A minibinder against the exodeoxyribonuclease 7 small subunit

The target was the exodeoxyribonuclease 7 small subunit from Actinomycetes, or possibly one domain of it: MTPSSKDAPSTAQRAASYESARDELAEVVARLEAGGLSLDESLTLWERGEKLAAICTRFLDGARERVEQALRTAPDSGAADAGGDEPEA

The starting design was a minibinder of 64 residues: SIFKAKIERGKKILKKAKENDPELAELIKKYFKAAFAPLEENAGELSEEEKEALEEFIEFIEKA

Predicted complex (target, then binder):
């Protein structure tokens, strides 16, 4: 099926992406805590964990901002996944 | 360096998580502590810039 990559993700889609990223981050943490990794393996997991953590925090930051703007006037469309292209009007 | 840039970004990520979700912030702290333990064991392979960034980040985590 052809994905509609240009469509803005729904709130449910963003929440699922957040949960997926959070779960994967927990797995990275477990891998790092288990030990026995080489320096190279640890750096690889660190890089992945950083990306996952950024996804999580960006989702939370965007969700809070959307609630504030919605309470102000009209509900915002599009979330952080759209490259931060939010209605600023 | 790329390593130092990753640490600075991690500090910003942790700050934002703490502001929005303390549970996520705790997970991220555990991630960073676990990620840095092997790096600390191999500190001789790190540049001085990387070691400085690591020390600064550990101090930041303790304050968060």

The site spanned two helical stretches of the target, Tyr18 to Glu33 and Leu39 to Arg64, and the loop between them. It mixed nonpolar side chains with charged ones, and the binder faced it mainly with the first two of its three helices. All structures and effects on binding described here were computational predictions, not measurements.

The first variant put leucine in place of the binder's Ile13, which lay in helix 1 against target Ala53, Ala54 and Thr57. The predicted strength of binding persisted, and the starting sequence remained the working design. Leucine reached the same residues, suggesting that this patch accepted either nonpolar shape.

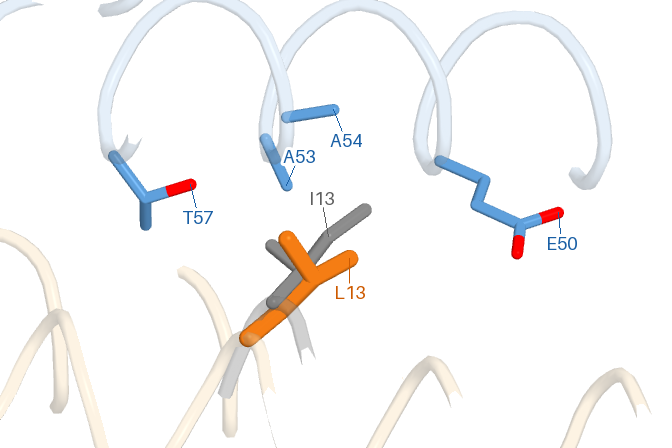
Leucine in place of Ile13 near target Ala53, Ala54 and Thr57, with the old side chain gray, the new one orange and target residues blue. The close-ups each come from a single predicted structure, whose polar contacts are dashed; some don't hold up in repeat predictions, and the text doesn't count them.

Next came aspartate in place of Arg9 and histidine in place of Lys30. Arg9 had formed a salt bridge with target Glu50, while Lys30 had grazed target Val29 and Glu33. The pair left the modelled complex about as stable as before and was not kept. Asp9 set a negative charge beside Glu50, whereas His30 lay against Val29 and hydrogen-bonded to Glu33, so a loss and a gain may have cancelled.

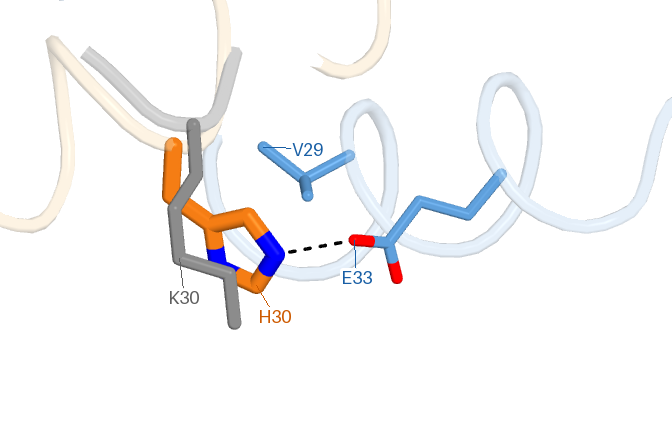
Histidine in place of Lys30, with target Val29 and Glu33.

A variant in helix 2 had phenylalanine in place of Tyr31 and methionine in place of the binder's Leu39. Tyr31 had sat among target Leu25, Val28, Val29, Leu32, Trp46 and Gly49, hydrogen-bonding to Trp46 and the Glu50 backbone. The leucine had touched target Leu39, Leu43 and Trp46. The result was tighter predicted binding, and both mutations entered the working design. Phe31 kept the ring's packing without the hydrogen bonds, and Met39 touched only Trp46. A pocket this nonpolar may prefer a ring with no hydroxyl to bury, although neither mutation was tried alone.

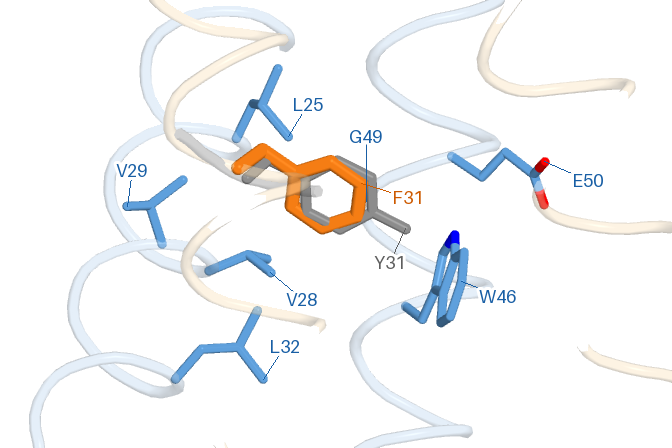
Phenylalanine in place of Tyr31, among target Leu25, Val28, Val29, Leu32, Trp46 and Gly49.

Arginine was tried in place of Lys30, which now rested on target Val29. For this variant the computed strength of binding held about level, and lysine stayed. Arg30 kept that contact and added a salt bridge to target Glu33. Such pairs often yield little when water competes for the charges, which may have applied here.

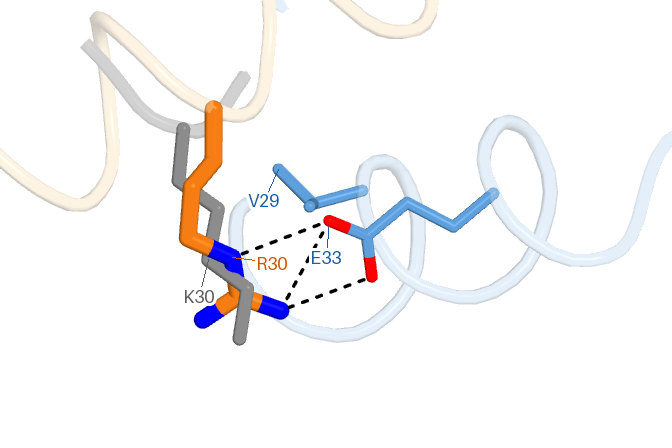
Arginine in place of Lys30, with target Val29 and Glu33.

Another variant combined alanine in place of Leu24 with methionine in place of Leu27. Leu24 had covered target Cys56 and Leu60, and Leu27 had met target Arg22, Leu25 and Ala26. The predicted stability of the complex was essentially unchanged, and both leucines stayed. Ala24 only brushed Leu60, while Met27 still reached Arg22 and Leu25. This end of helix 2 apparently tolerated looser packing.

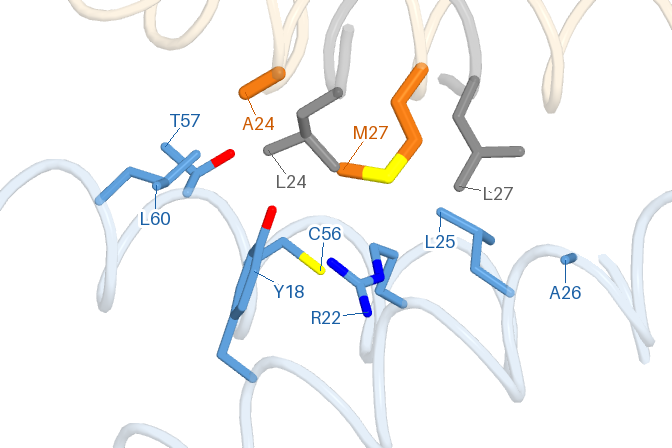
Alanine in place of Leu24 and methionine in place of Leu27, with target Arg22, Leu25, Cys56 and Leu60.

Isoleucine in place of Arg9, tyrosine in place of Ala17, leucine in place of Lys30 and alanine in place of Phe31 came together. On the target, Arg9 had paired with Glu50, Ala17 had grazed Thr57, Lys30 had touched Val29 and Phe31 had filled the nonpolar pocket. They produced far weaker predicted binding and were dropped. The binder could not be placed reliably, so new contacts were unknown. Emptying the pocket was a plausible cause, though the other mutations may have contributed.

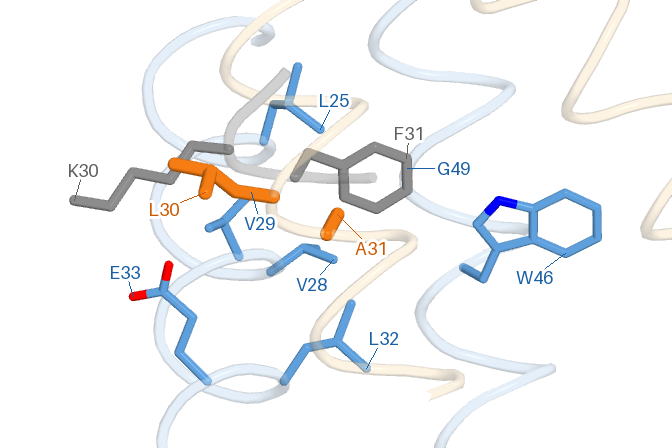
Alanine in place of Phe31 and leucine in place of Lys30, with target Leu25, Val29, Leu32 and Trp46.

The next variant had isoleucine in place of Phe3, which then lacked a steady target contact, and lysine in place of the pocket residue Phe31. The expected strength of binding shrank, and neither was kept. Ile3 skimmed target Leu43. Lys31 touched target Leu25, Val29 and Gly49 and hydrogen-bonded to the Trp46 backbone, but lost the packing against Val28, Leu32 and Trp46. A slender, charged chain was probably a poor substitute for a broad ring there.

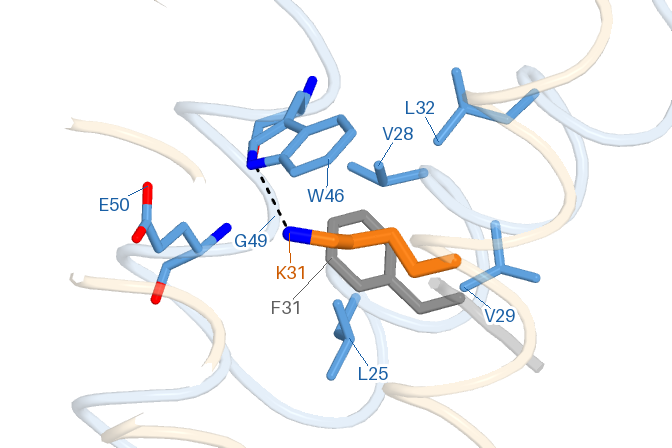
Lysine in place of Phe31, with target Leu25, Val28, Val29, Leu32, Trp46 and Gly49.

Arginine went in place of both Gly10 and Ala34, and serine in place of both Leu27 and Phe31. Gly10 had lain near target Glu50, Ala34 on target Leu32, Leu27 across target Arg22, Leu25 and Ala26, and Phe31 in its pocket. The combination greatly destabilized the modelled complex and was discarded. No dependable arrangement emerged. The serines removed nonpolar surface and the arginines added bulk and charge, any of which could have mattered.

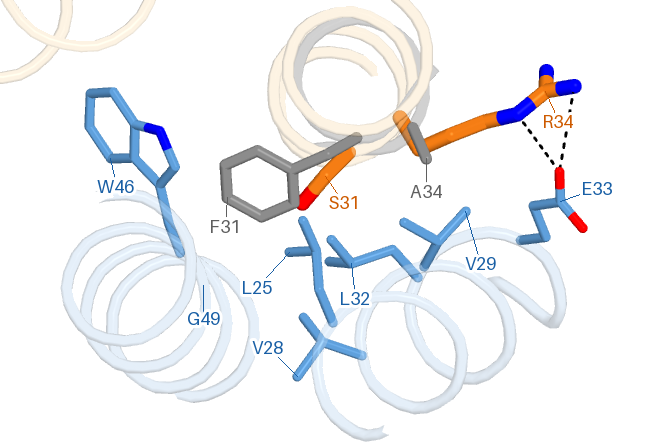
Serine in place of Phe31 and arginine in place of Ala34, with target Val29, Leu32, Glu33 and Trp46.

A further variant carried valine in place of Ile28, leucine in place of Phe32, alanine in place of Glu41 and arginine in place of Glu55. Ile28 had touched target Ala53 and Phe32 target Trp46, while neither glutamate had a steady target partner. Predicted binding was about unaltered, and the working design stood. Val28 made only glancing contact and the other new residues made no lasting ones, suggesting that the lost packing was secondary.

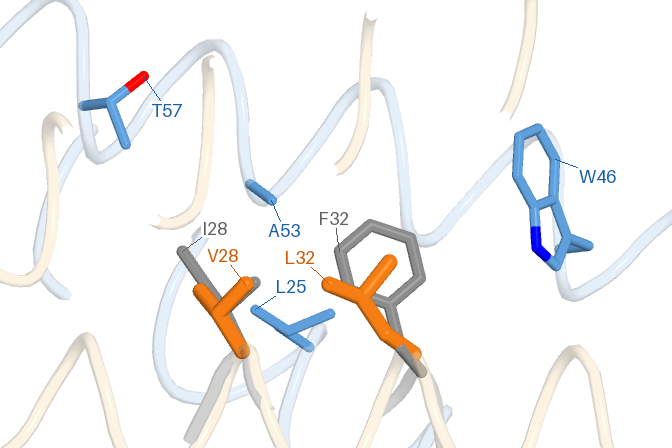
Valine in place of Ile28 and leucine in place of Phe32, with target Leu25, Trp46 and Ala53.

Alanine was then put in place of Pro38, which sat within helix 2 against target Ser42. The predicted strength of binding grew greatly, and the mutation was carried forward. Ala38 itself only brushed target Leu32 and Ser42. However, the binder's Met39 now reached target Leu39 and Ser42, and its Asn42 hydrogen-bonded to the backbone of target Leu37. Proline interrupts a helix's backbone hydrogen bonds, so removing it probably let this stretch settle against the target's loop.

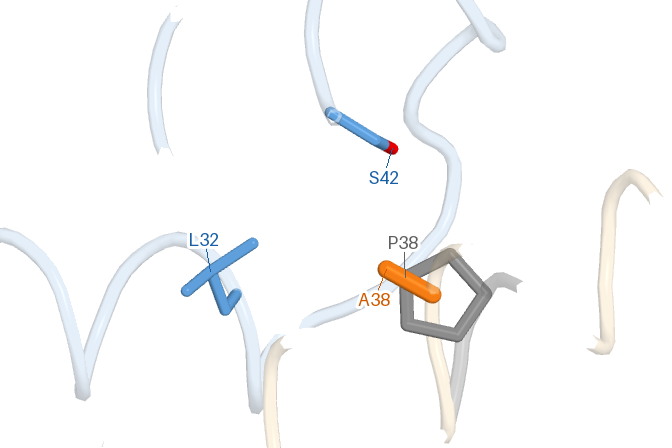
Alanine in place of Pro38, with target Leu32 and Ser42.

One turn earlier in that helix, valine went in place of Ala35, which touched target Trp46. This stabilized the computed complex and joined the working design. Val35 lay on the same tryptophan, which gained contact with the binder's Ile7 and lost it with Phe32 and Phe57. The larger nonpolar side chain may have filled the space beside the ring more snugly.

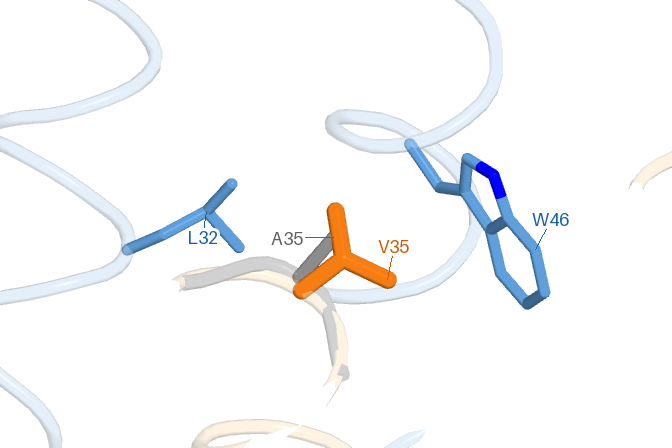
Valine in place of Ala35, with target Leu32 and Trp46.

The following variant had isoleucine in place of Phe3, asparagine in place of Lys6, leucine in place of Asn20 and glutamine in place of Ala64. On the target, Phe3 had by now met Leu43 and Trp46, Lys6 had met Trp46, and Asn20 had met Leu60, while Ala64 had no steady partner. The set produced tighter predicted binding and was adopted whole. Ile3 and Asn6 both touched Trp46, and Gln64 stayed clear. Leu20 spread across target Thr57, Leu60 and Asp61, a wider nonpolar contact that could explain the gain, though it was not tested separately.

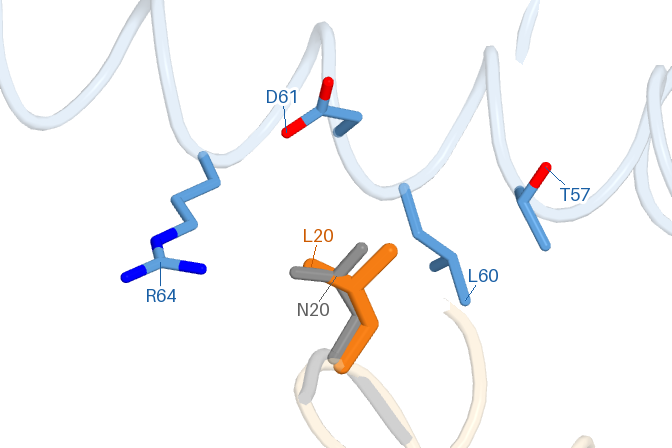
Leucine in place of Asn20, with target Thr57, Leu60 and Asp61.

Methionine in place of Ile3 was paired with arginine in place of Phe32. Ile3 had rested on target Trp46, and Phe32 on target Glu50. The modelled strength of binding shrank sharply, and the pair was rejected. Met3 still touched Trp46, and Arg32 formed a salt bridge with Glu50, while the binder's Arg9 and Ile13 lost their contacts with that glutamate. Arginine may merely have displaced an existing partner at the cost of an aromatic side chain, but the contacts did not fully explain so large a drop.

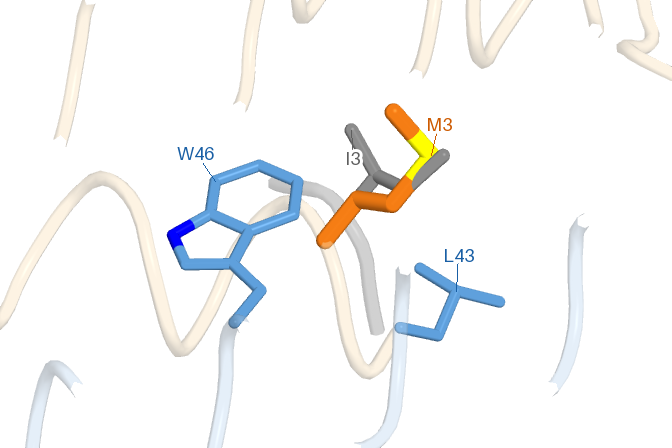
Methionine in place of Ile3, with target Leu43 and Trp46.

Then came proline in place of Ile2, serine in place of Asp21, methionine in place of Glu40 and histidine in place of Asn42. Ile2 had grazed target Glu47, Asp21 had paired with target Arg22 and touched Leu60, and Glu40 had made no steady contact. Asn42 had hydrogen-bonded to the target backbone at Leu37 and Leu39. The complex was predicted to be about as stable, and none was kept. Ser21 gave up the salt bridge, and Pro2 and Met40 had no lasting partners. His42 kept the bond to Leu37 and the packing on target Ser38 and Leu39, perhaps preserving enough of asparagine's role.

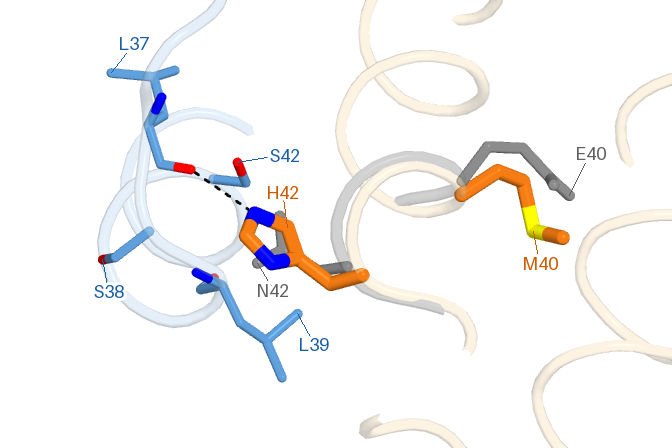
Histidine in place of Asn42 and methionine in place of Glu40, with target Leu37, Ser38 and Leu39.

Lysine was put back in place of Asn6, which lay against target Trp46. This gave essentially unaltered predicted binding, so asparagine stayed. Lys6 kept that contact and formed salt bridges with target Glu47 and Glu50, while the binder's Ile13 and Phe32 lost touch with Glu50. Added charge pairs again seemed to bring little net benefit.

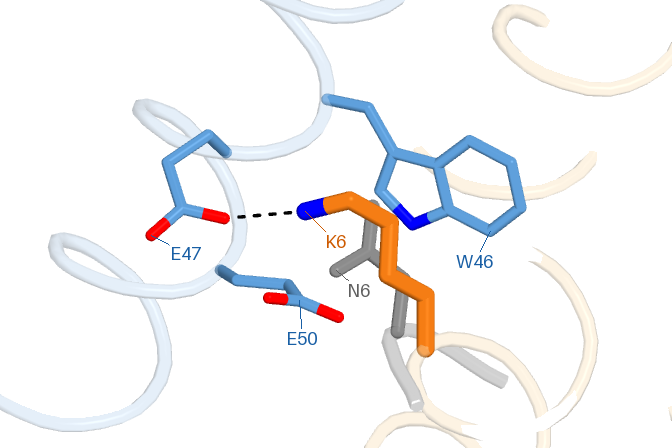
Lysine in place of Asn6, with target Trp46, Glu47 and Glu50.

Another variant placed alanine in place of Leu24, leucine in place of Val35, arginine in place of Met39 and asparagine in place of Glu41. Leu24 had touched target Cys56, and Val35 target Trp46. Met39 had spanned target Leu39, Ser42, Leu43 and Trp46, and Glu41 had hydrogen-bonded to the backbone of target Gly36. The expected strength of binding fell steeply, and the working design was retained. The modelled placement was too uncertain to show contacts. Since Ala24 had been tolerated earlier, a charge on the largely nonpolar patch under position 39 or crowding at 35 seemed likelier causes.

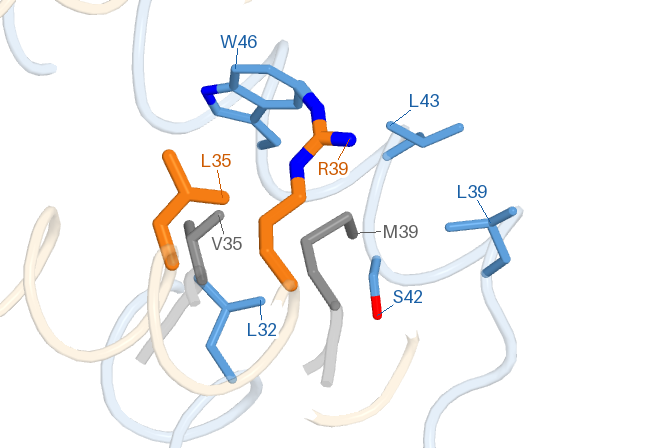
Arginine in place of Met39 and leucine in place of Val35, with target Leu39, Ser42, Leu43 and Trp46.

Lysine in place of Glu19, tyrosine in place of Phe31, isoleucine in place of Ala34 and asparagine in place of Glu45 were tried together. Glu19 had skimmed target Arg64, Phe31 had occupied the pocket, and Ala34 and Glu45 had touched target Leu32 and Leu39 respectively. The set strongly destabilized the predicted complex and was dropped, leaving no trustworthy structure. Tyrosine had fitted the pocket in the starting design, so it seemed unlikely to be the whole cause, and extra bulk at 34 may have held the helices apart.

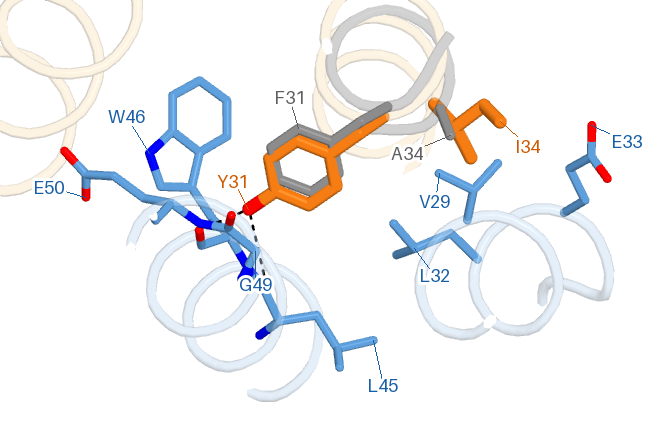
Tyrosine in place of Phe31 and isoleucine in place of Ala34, with target Val29, Leu32, Glu33 and Trp46.

A variant along helix 2 had valine in place of Ile28, isoleucine in place of Val35, leucine in place of Met39 and lysine in place of Glu41. The old residues had met, in order, target Ala53, Trp46, the patch from Leu39 to Trp46, and the Gly36 backbone. Computed binding came out much the same, and the mutations were not adopted. Ile35 added contact with target Leu32, while Val28 loosened, the new leucine touched only Trp46 and Lys41 lost the backbone bond. Small gains and losses may have balanced.

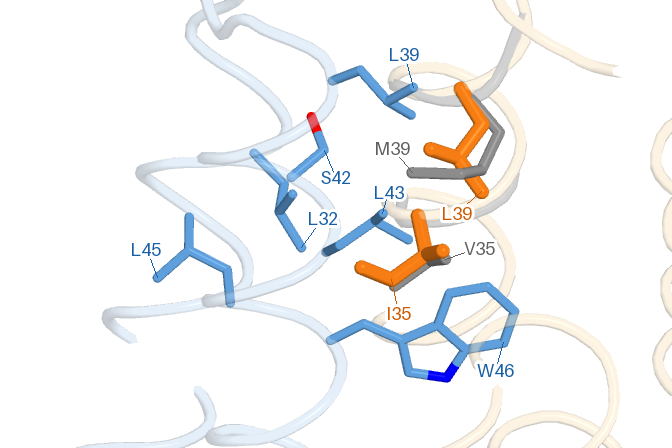
Leucine in place of Met39 and isoleucine in place of Val35, with target Leu32, Leu39, Leu43 and Trp46.

The best design overall differed from the start by Ile3, Asn6, Leu20, Phe31, Val35, Ala38, Met39 and Gln64. It was predicted to bind far better, with a confidently modelled interface. Its sequence was: SIIKANIERGKKILKKAKELDPELAELIKKFFKAVFAAMEENAGELSEEEKEALEEFIEFIEKQ

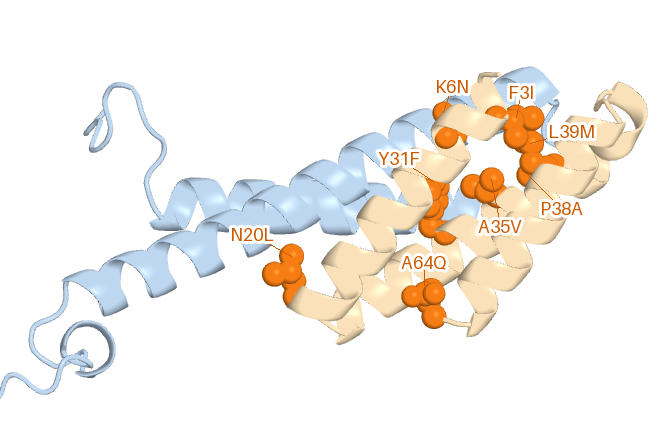
The whole final complex, with the target pale blue, the binder pale orange and side chains that differ from the start as orange spheres.

The predictions favored a nonpolar face on binder helix 2. At its centre was phenylalanine at 31, in the pocket of target Leu25, Val28, Val29, Leu32, Trp46 and Gly49. Beside it they favored valine over alanine at 35, against target Trp46, and alanine over proline at 38, the two gains traceable to single mutations. Combined mutations gave less direct support for a small residue at 34, methionine or leucine at 39, a nonpolar residue at 32, and leucine at 20 against target Leu60. The predictions disfavored variants with a small or charged residue at 31 and, less certainly, those with arginine at 32 or 39 or a bulky residue at 34. Extra salt bridges to target Glu33, Glu47 or Glu50 brought no predicted gain, suggesting that an uninterrupted helix and close nonpolar fit around target Trp46 mattered more.